The target was a TssQ family T6SS-associated lipoprotein from Betaproteobacteria, possibly a single domain of it: MTACATPIMRDAGLDRFALRKAEKDLSLGIRAYEDGDYRNSTRLLQSALAAELFLTSDKVAAHKYLAFMYCAQSREKACRDEFRKVLDLNPDFQLTPAESGHPSWGPVFKSLK

The starting binder was a 114-residue nanobody: QVQLVESGGGLVQAEGSLRLSCLVSGDTPSFIMWGWYRQAPGKQREFVARILVADHISYADSVRGRFTISKDNSKKTLYLQMGSLQPEDTAVYYCRLDDDVEYWGQGTQVTVSS

In silico complex, binder last:
Amino acid sequence: MTACATPIMRDAGLDRFALRKAEKDLSLGIRAYEDGDYRNSTRLLQSALAAELFLTSDKVAAHKYLAFMYCAQSREKACRDEFRKVLDLNPDFQLTPAESGHPSWGPVFKSLK
Amino acid sequence: QVQLVESGGGLVQAEGSLRLSCLVSGDTPSFIMWGWYRQAPGKQREFVARILVADHISYADSVRGRFTISKDNSKKTLYLQMGSLQPEDTAVYYCRLDDDVEYWGQGTQVTVSS
């Protein structure tokens, strides 16, 4: 039974306003990633993290997409560091089957589990 | 130009289920975020669930495992399947869609009796 002192619901007002910038930058960063615009995607995802994403799952997504881009650009150390942050935030995190099979980052992620 | 209309609210007993719908009318913008918020009497509006681009879904911890968000782009409709409802879930539920600006629906009341 969760005590009243920790529920995310107590921060609903802050959650709403923080979501406007951090979550917008997260969503725009993911869109830029899918468009292949890695420069803007990296900038937006870093901005989202700096604006303090409220939800742990959002932080995980930001670090995951940064890892994807670093690995795709042959920056394996940076890629590995981002995946480590993913696992620090959620030790049970798993890539989807489609993501896990990708040759640029699949092996790197598996090497950390 | 864009309007959001929520439906599916009502009175339900604890442990019951409801399915909320949010229909988008007007021009269909590229959305950054499409989601559900709620406001209980005397409380601030709080985040419930949302879908970002690439179908990245997030839930508030208080509803994870009980609520499921989904969308149907062909019907311009966002859904919230609410299960295992508790009196604490009693609130007006609002649909929100963000593009360049934020759009809100007028809300639908959900009341969960003990």

The site lay on target helices carrying E23 through E34 and S57 through A61, with neighboring loops. It mixed hydrophobic side chains, such as L26 and L55, with charged ones, such as R31 and D58. Nanobody residues are numbered sequentially along the chain, and every substitution is the binder's. All structures and binding effects here were predicted by computer, and none was measured.

## Candidate 1

In S58→M + D98→Y, the original CDR2 serine had hydrogen-bonded to target D58, while D98 in CDR3 had no steady contact. With this pair included, the binder was predicted to underperform the starting design, which remained the working design. No reliable pose emerged. Losing the serine hydroxyl may have mattered, though the tyrosine could also have been responsible.

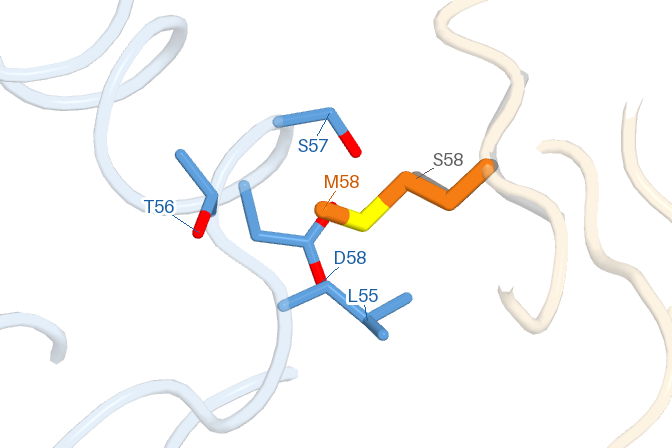
S58→M overlaid on the earlier pose near target L55, S57 and D58, with the old side chain gray, the new one orange and target residues blue. Throughout, dashed lines are the polar contacts of just the one model drawn; the text counts only contacts that most of the models share.

## Candidate 2

M33→I + L52→Y + R96→K touched all three CDRs. M33 had no lasting contact, L52 lay against target L26 and S27, and R96 sat near the like-charged target R20. Under these substitutions, predicted binding was far better, and all three were kept.

I33 now met target E23. Y52 spanned target E23, L26, S27 and D58, hydrogen-bonding to the last, while K96 had no steady partner. Broader packing, a new polar bond and less repulsion could each have contributed.

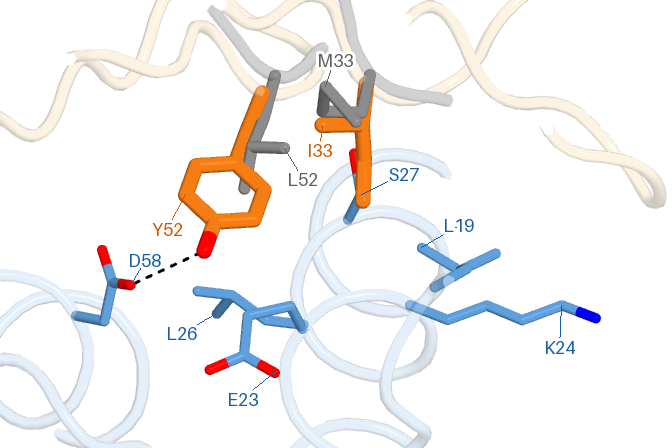
L52→Y and M33→I with target L19, E23, L26, S27 and D58.

## Candidate 3

R50→K + V53→D altered CDR2, where R50 formed a salt bridge with target D58, and V53 touched target R31 and made a backbone hydrogen bond to target S27. Were the binder to take on both, the expected result would be a large loss of binding. The pair was dropped. Without a dependable pose, neither substitution could be singled out.

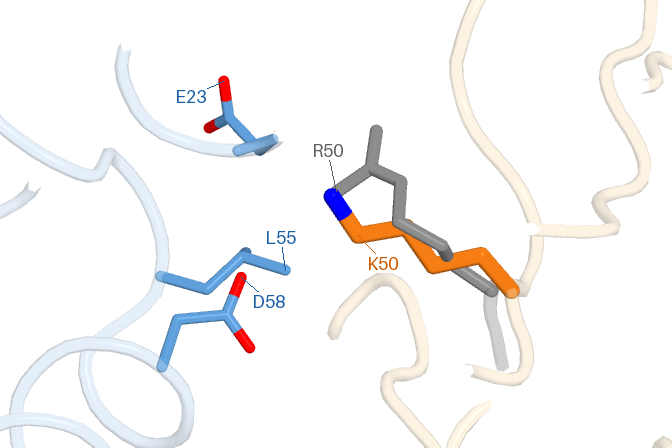
R50→K overlaid on the earlier pose near target E23, L55 and D58.

## Candidate 4

R50→K + V101→G replaced the same bridging arginine and a CDR3 valine with no steady contact. The pair likely made a tighter binder in the model, and it entered the working design. K50 preserved the bridge to target D58, G101 found no partner, and binder I32 gained contact with target L19. Lysine was evidently tolerated, which cast suspicion on V53→D in candidate 3.

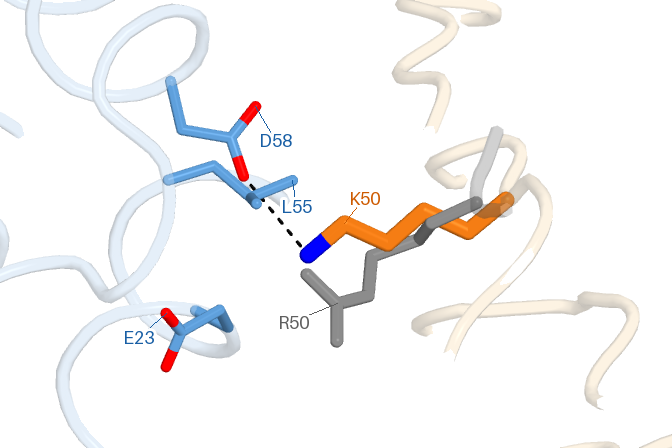
R50→K with target E23, L55 and D58.

## Candidate 5

I33→L + D98→Y changed two residues that by now rested on target L19, with I33 also touching target E23. According to the structural model, this greatly decreased binding, so it was discarded.

The pose shifted: L33 kept only target E23, and Y98 lay against target R20 and K24. Binder K50 gained a bridge to target E23, but I32 left target L19, and K96 and W104 lost their hold on target F17. Detachment from that hydrophobic loop was a plausible cause.

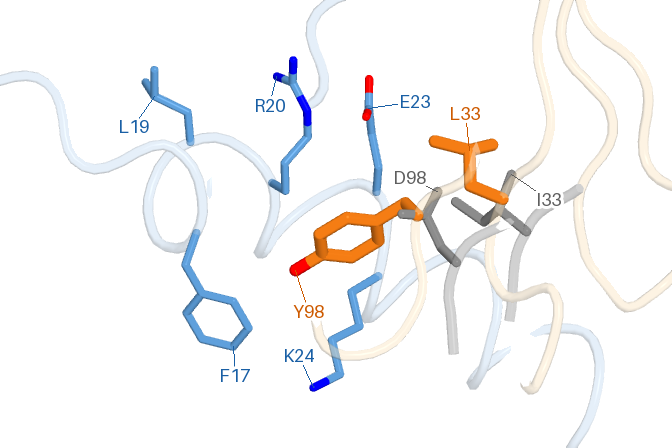
D98→Y and I33→L with target F17, L19, R20, E23 and K24.

## Candidate 6

T28→I + F31→I + V53→D combined two CDR1 positions lacking steady contacts with the valine that lay against target S27 and R31. Our calculations indicated that the trio strongly disfavored complex formation, and it was set aside. No convincing pose was found, as with the previous candidate containing D53.

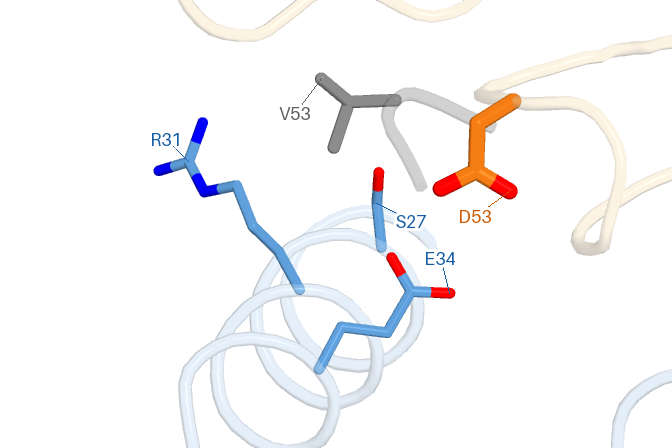
V53→D overlaid on the earlier pose near target S27, R31 and E34.

## Candidate 7

F31→I + V53→D repeated those changes but retained T28. With this pair included, the binder was predicted to fall far short of the working design, which stood. The pose was again unresolved, so T28→I was not needed for the loss.

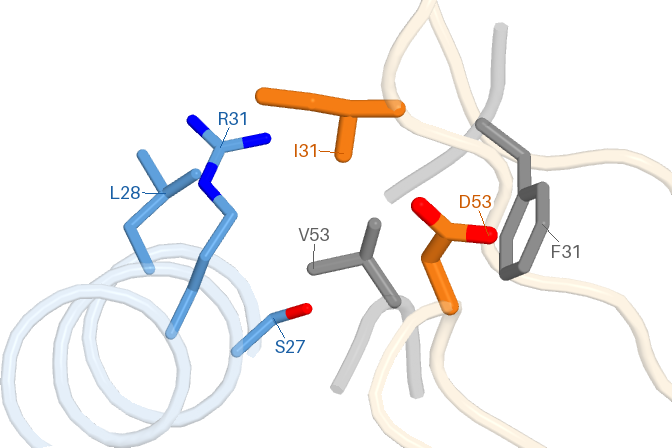
V53→D and F31→I overlaid on the earlier pose near target S27, L28 and R31.

## Candidate 8

T28→I + V53→D instead retained F31, while still replacing the valine beside target S27 and R31. Under this pair, computed binding was far worse, and it too was dropped. No pose could be trusted. V53→D was the common thread, suggesting that the loop, as it then stood, accommodated aspartate poorly.

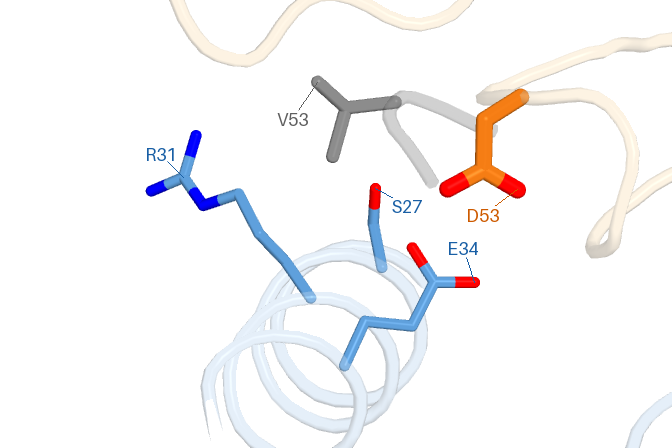
V53→D overlaid on the earlier pose near target S27, R31 and E34.

## Candidate 9

V53→D + D55→G paired that valine replacement with removal of a nearby aspartate that had no steady target contact. Were the binder to adopt both, the predicted result would be improved binding. Both were carried forward.

In a shifted pose, D53 made a salt bridge and a backbone hydrogen bond with target R31. Binder Q44 and R45 reached target R16 and S58 bonded to target S57, although I33 left target L19. G55 had no partner, but it may have relieved repulsion between neighboring aspartates or let the loop bend. A substitution's value can depend on its neighbors.

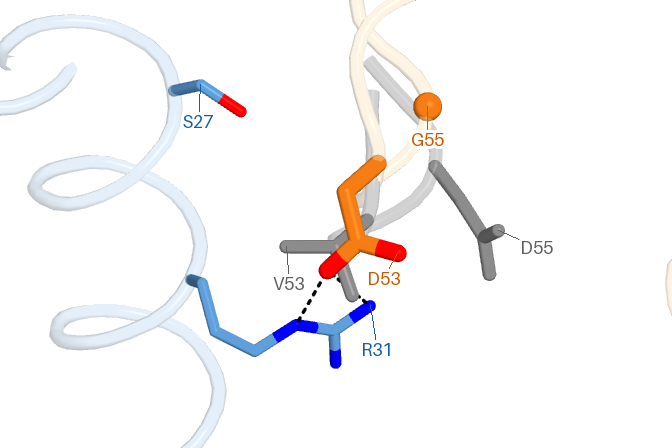
V53→D and D55→G with target S27 and R31.

## Candidate 10

Y52→N + D53→K + E102→K replaced the tyrosine bonded to target D58, the aspartate bridging target R31, and a glutamate that grazed the target around F17. The trio likely made a much looser binder in the model and was rejected. No firm pose was available, but losing the ring and placing a positive charge beside target R31 were both plausible costs.

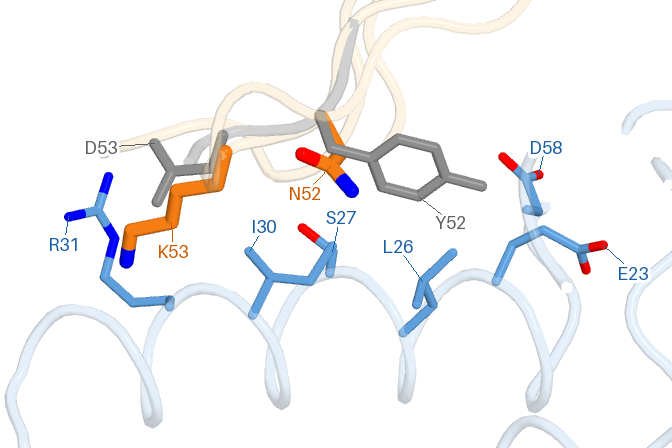
Y52→N and D53→K overlaid on the earlier pose near target L26, S27, R31 and D58.

## Candidate 11

Y52→W + S58→D changed two hydrogen-bond partners of target D58. According to the model, binding decreased sharply, and the working design stayed. The complex had no reliable pose. Tryptophan may have been too bulky, and the new aspartate may have repelled the target's own.

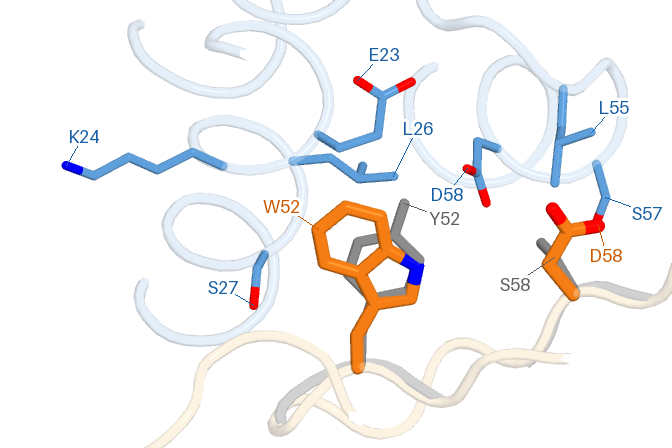
Y52→W and S58→D overlaid on the earlier pose near target E23, L26, S57 and D58.

## Candidate 12

F31→I + I57→M involved CDR1 and CDR2 residues without steady target contacts. Our calculations indicated that the pair favored complex formation, and it joined the working design. Neither new side chain engaged the target. Binder I33 regained target L19, while Q44 lost target R16 and D100 lost a bridge to target K24. These contacts did not clearly explain the gain.

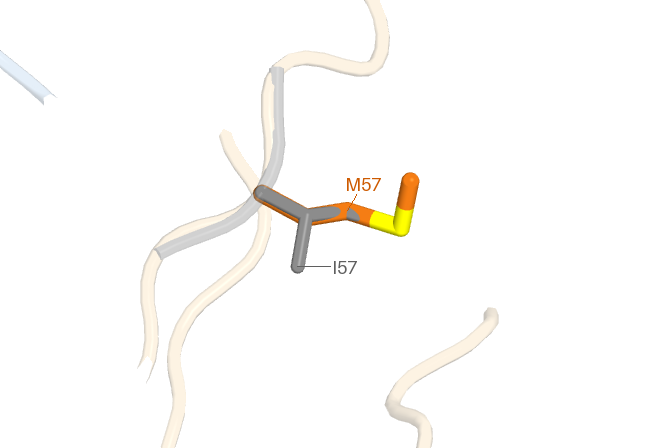
I57→M, with no target residue close enough to be drawn.

## Candidate 13

K50→R + Y52→M + A54→D replaced two partners of target D58 and an alanine nestled against target I30 and R31. With these included, the binder was expected to trail the working design badly, so none was kept. No credible pose emerged. Arginine had bridged to target D58 before, making the lost tyrosine or a charge against target I30 likelier causes.

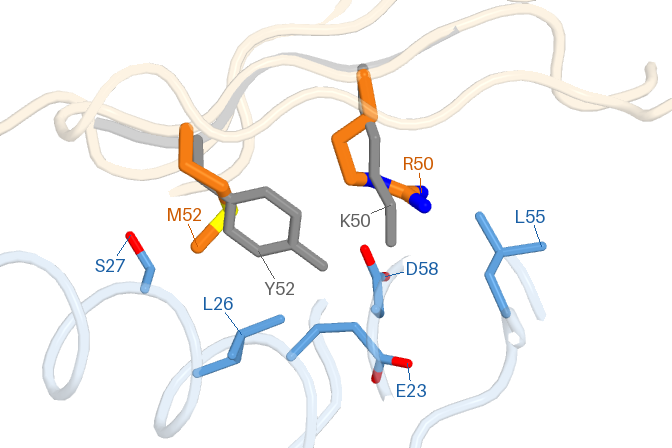
Y52→M and K50→R overlaid on the earlier pose near target E23, L26, S27 and D58.

## Candidate 14

In I32→T + K96→Y + E102→Y, I32 had covered target L19 and K24, K96 had lain against target F17 and bonded to its backbone, and E102 had brushed target F17 and A18. Under this set, modelled binding was far worse, and it was abandoned.

T32 retained only the backbone bond to target S27. In a shifted pose, Y96 met target A18, and Y102 met target M9, L14, A18 and L19. Binder F47 reached target F17, but Y37, R45 and W104 all lost it. The new contacts apparently could not replace that cluster.

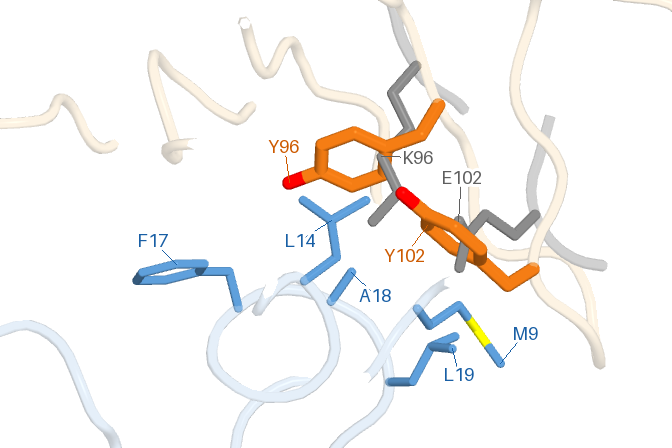
E102→Y and K96→Y with target M9, L14, F17, A18 and L19.

## Candidate 15

Y52→F + D98→N removed the hydroxyl from the ring beside target D58 and neutralized the aspartate resting on target L19. Were the binder to accept both, the prediction would be a large loss of binding. The pair was not adopted.

F52 lost the hydrogen bond and its contact with target E23, while N98 only skimmed target L19. The pose moved, separating binder R45 and K96 from target F17. The hydroxyl may have anchored the pose, although its effect was not isolated.

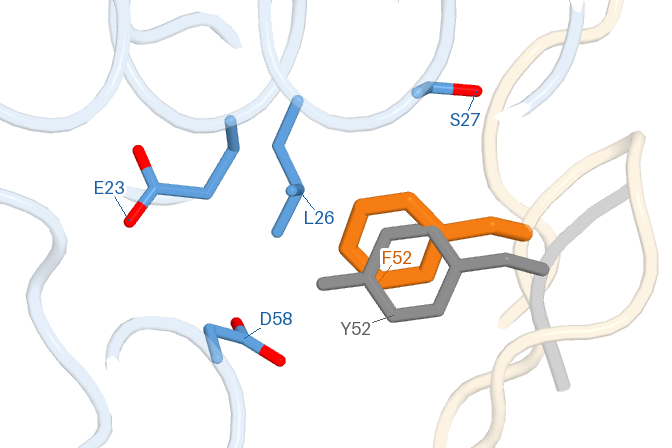
Y52→F with target E23, L26, S27 and D58.

## Candidate 16

I33→V + S58→N shortened the residue on target L19 and E23 and enlarged the one bonded to target S57 and D58. The pair likely made a far looser binder in the model and was left out. N58 kept both hydrogen bonds and added contact with target L55. However, V33 scarcely reached target L19, and binder K96 no longer pressed against target F17, suggesting that poorer hydrophobic packing was the cost.

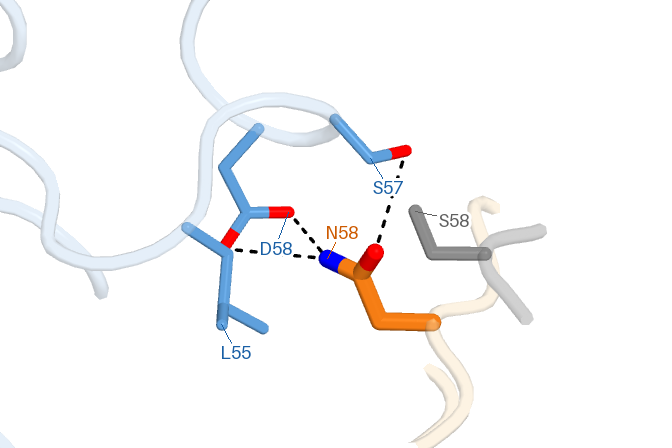
S58→N with target L55, S57 and D58.

## What the target wanted

Candidate 12 was the best overall, with a confidently modelled interface and far better predicted binding than the start. It carried F31→I + M33→I + R50→K + L52→Y + V53→D + D55→G + I57→M + R96→K + V101→G.

Its sequence was: QVQLVESGGGLVQAEGSLRLSCLVSGDTPSIIIWGWYRQAPGKQREFVAKIYDAGHMSYADSVRGRFTISKDNSKKTLYLQMGSLQPEDTAVYYCKLDDDGEYWGQGTQVTVSS

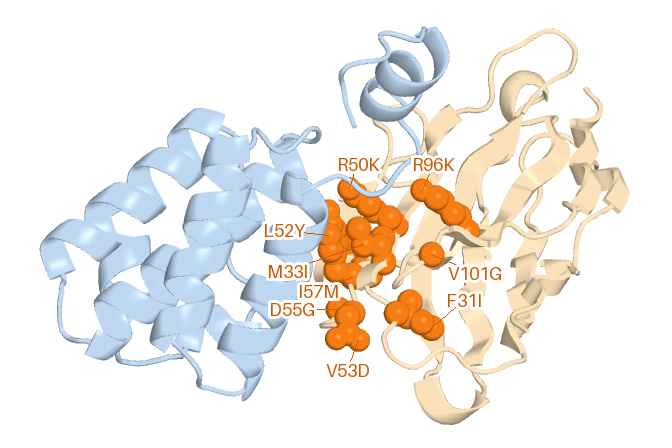
The final complex, with the target pale blue, the binder pale orange and side chains differing from the start as orange spheres.

The predictions favored surrounding target D58 with a positive charge at binder position 50 and hydrogen-bond partners at Y52, H56 and S58. Tyrosine at 52 supplied both a ring for helix packing and a hydroxyl. Beside target I30 and R31, they favored a small A54 and an acidic D53, the latter only when accompanied by G55.

On the hydrophobic loop, they favored isoleucines at binder 32 and 33, together with D98, against target L19. Binder K96 and the framework residues Y37, R45 and W104 enclosed target F17, while framework F47 covered target L55.

The changes to avoid, all tested only in combinations, were replacing Y52, reshaping I32 or I33, adding aspartate at 54 or 58, and placing tyrosines at 96, 98 or 102. Extra contacts did not rescue candidates that loosened their modelled grip on target F17.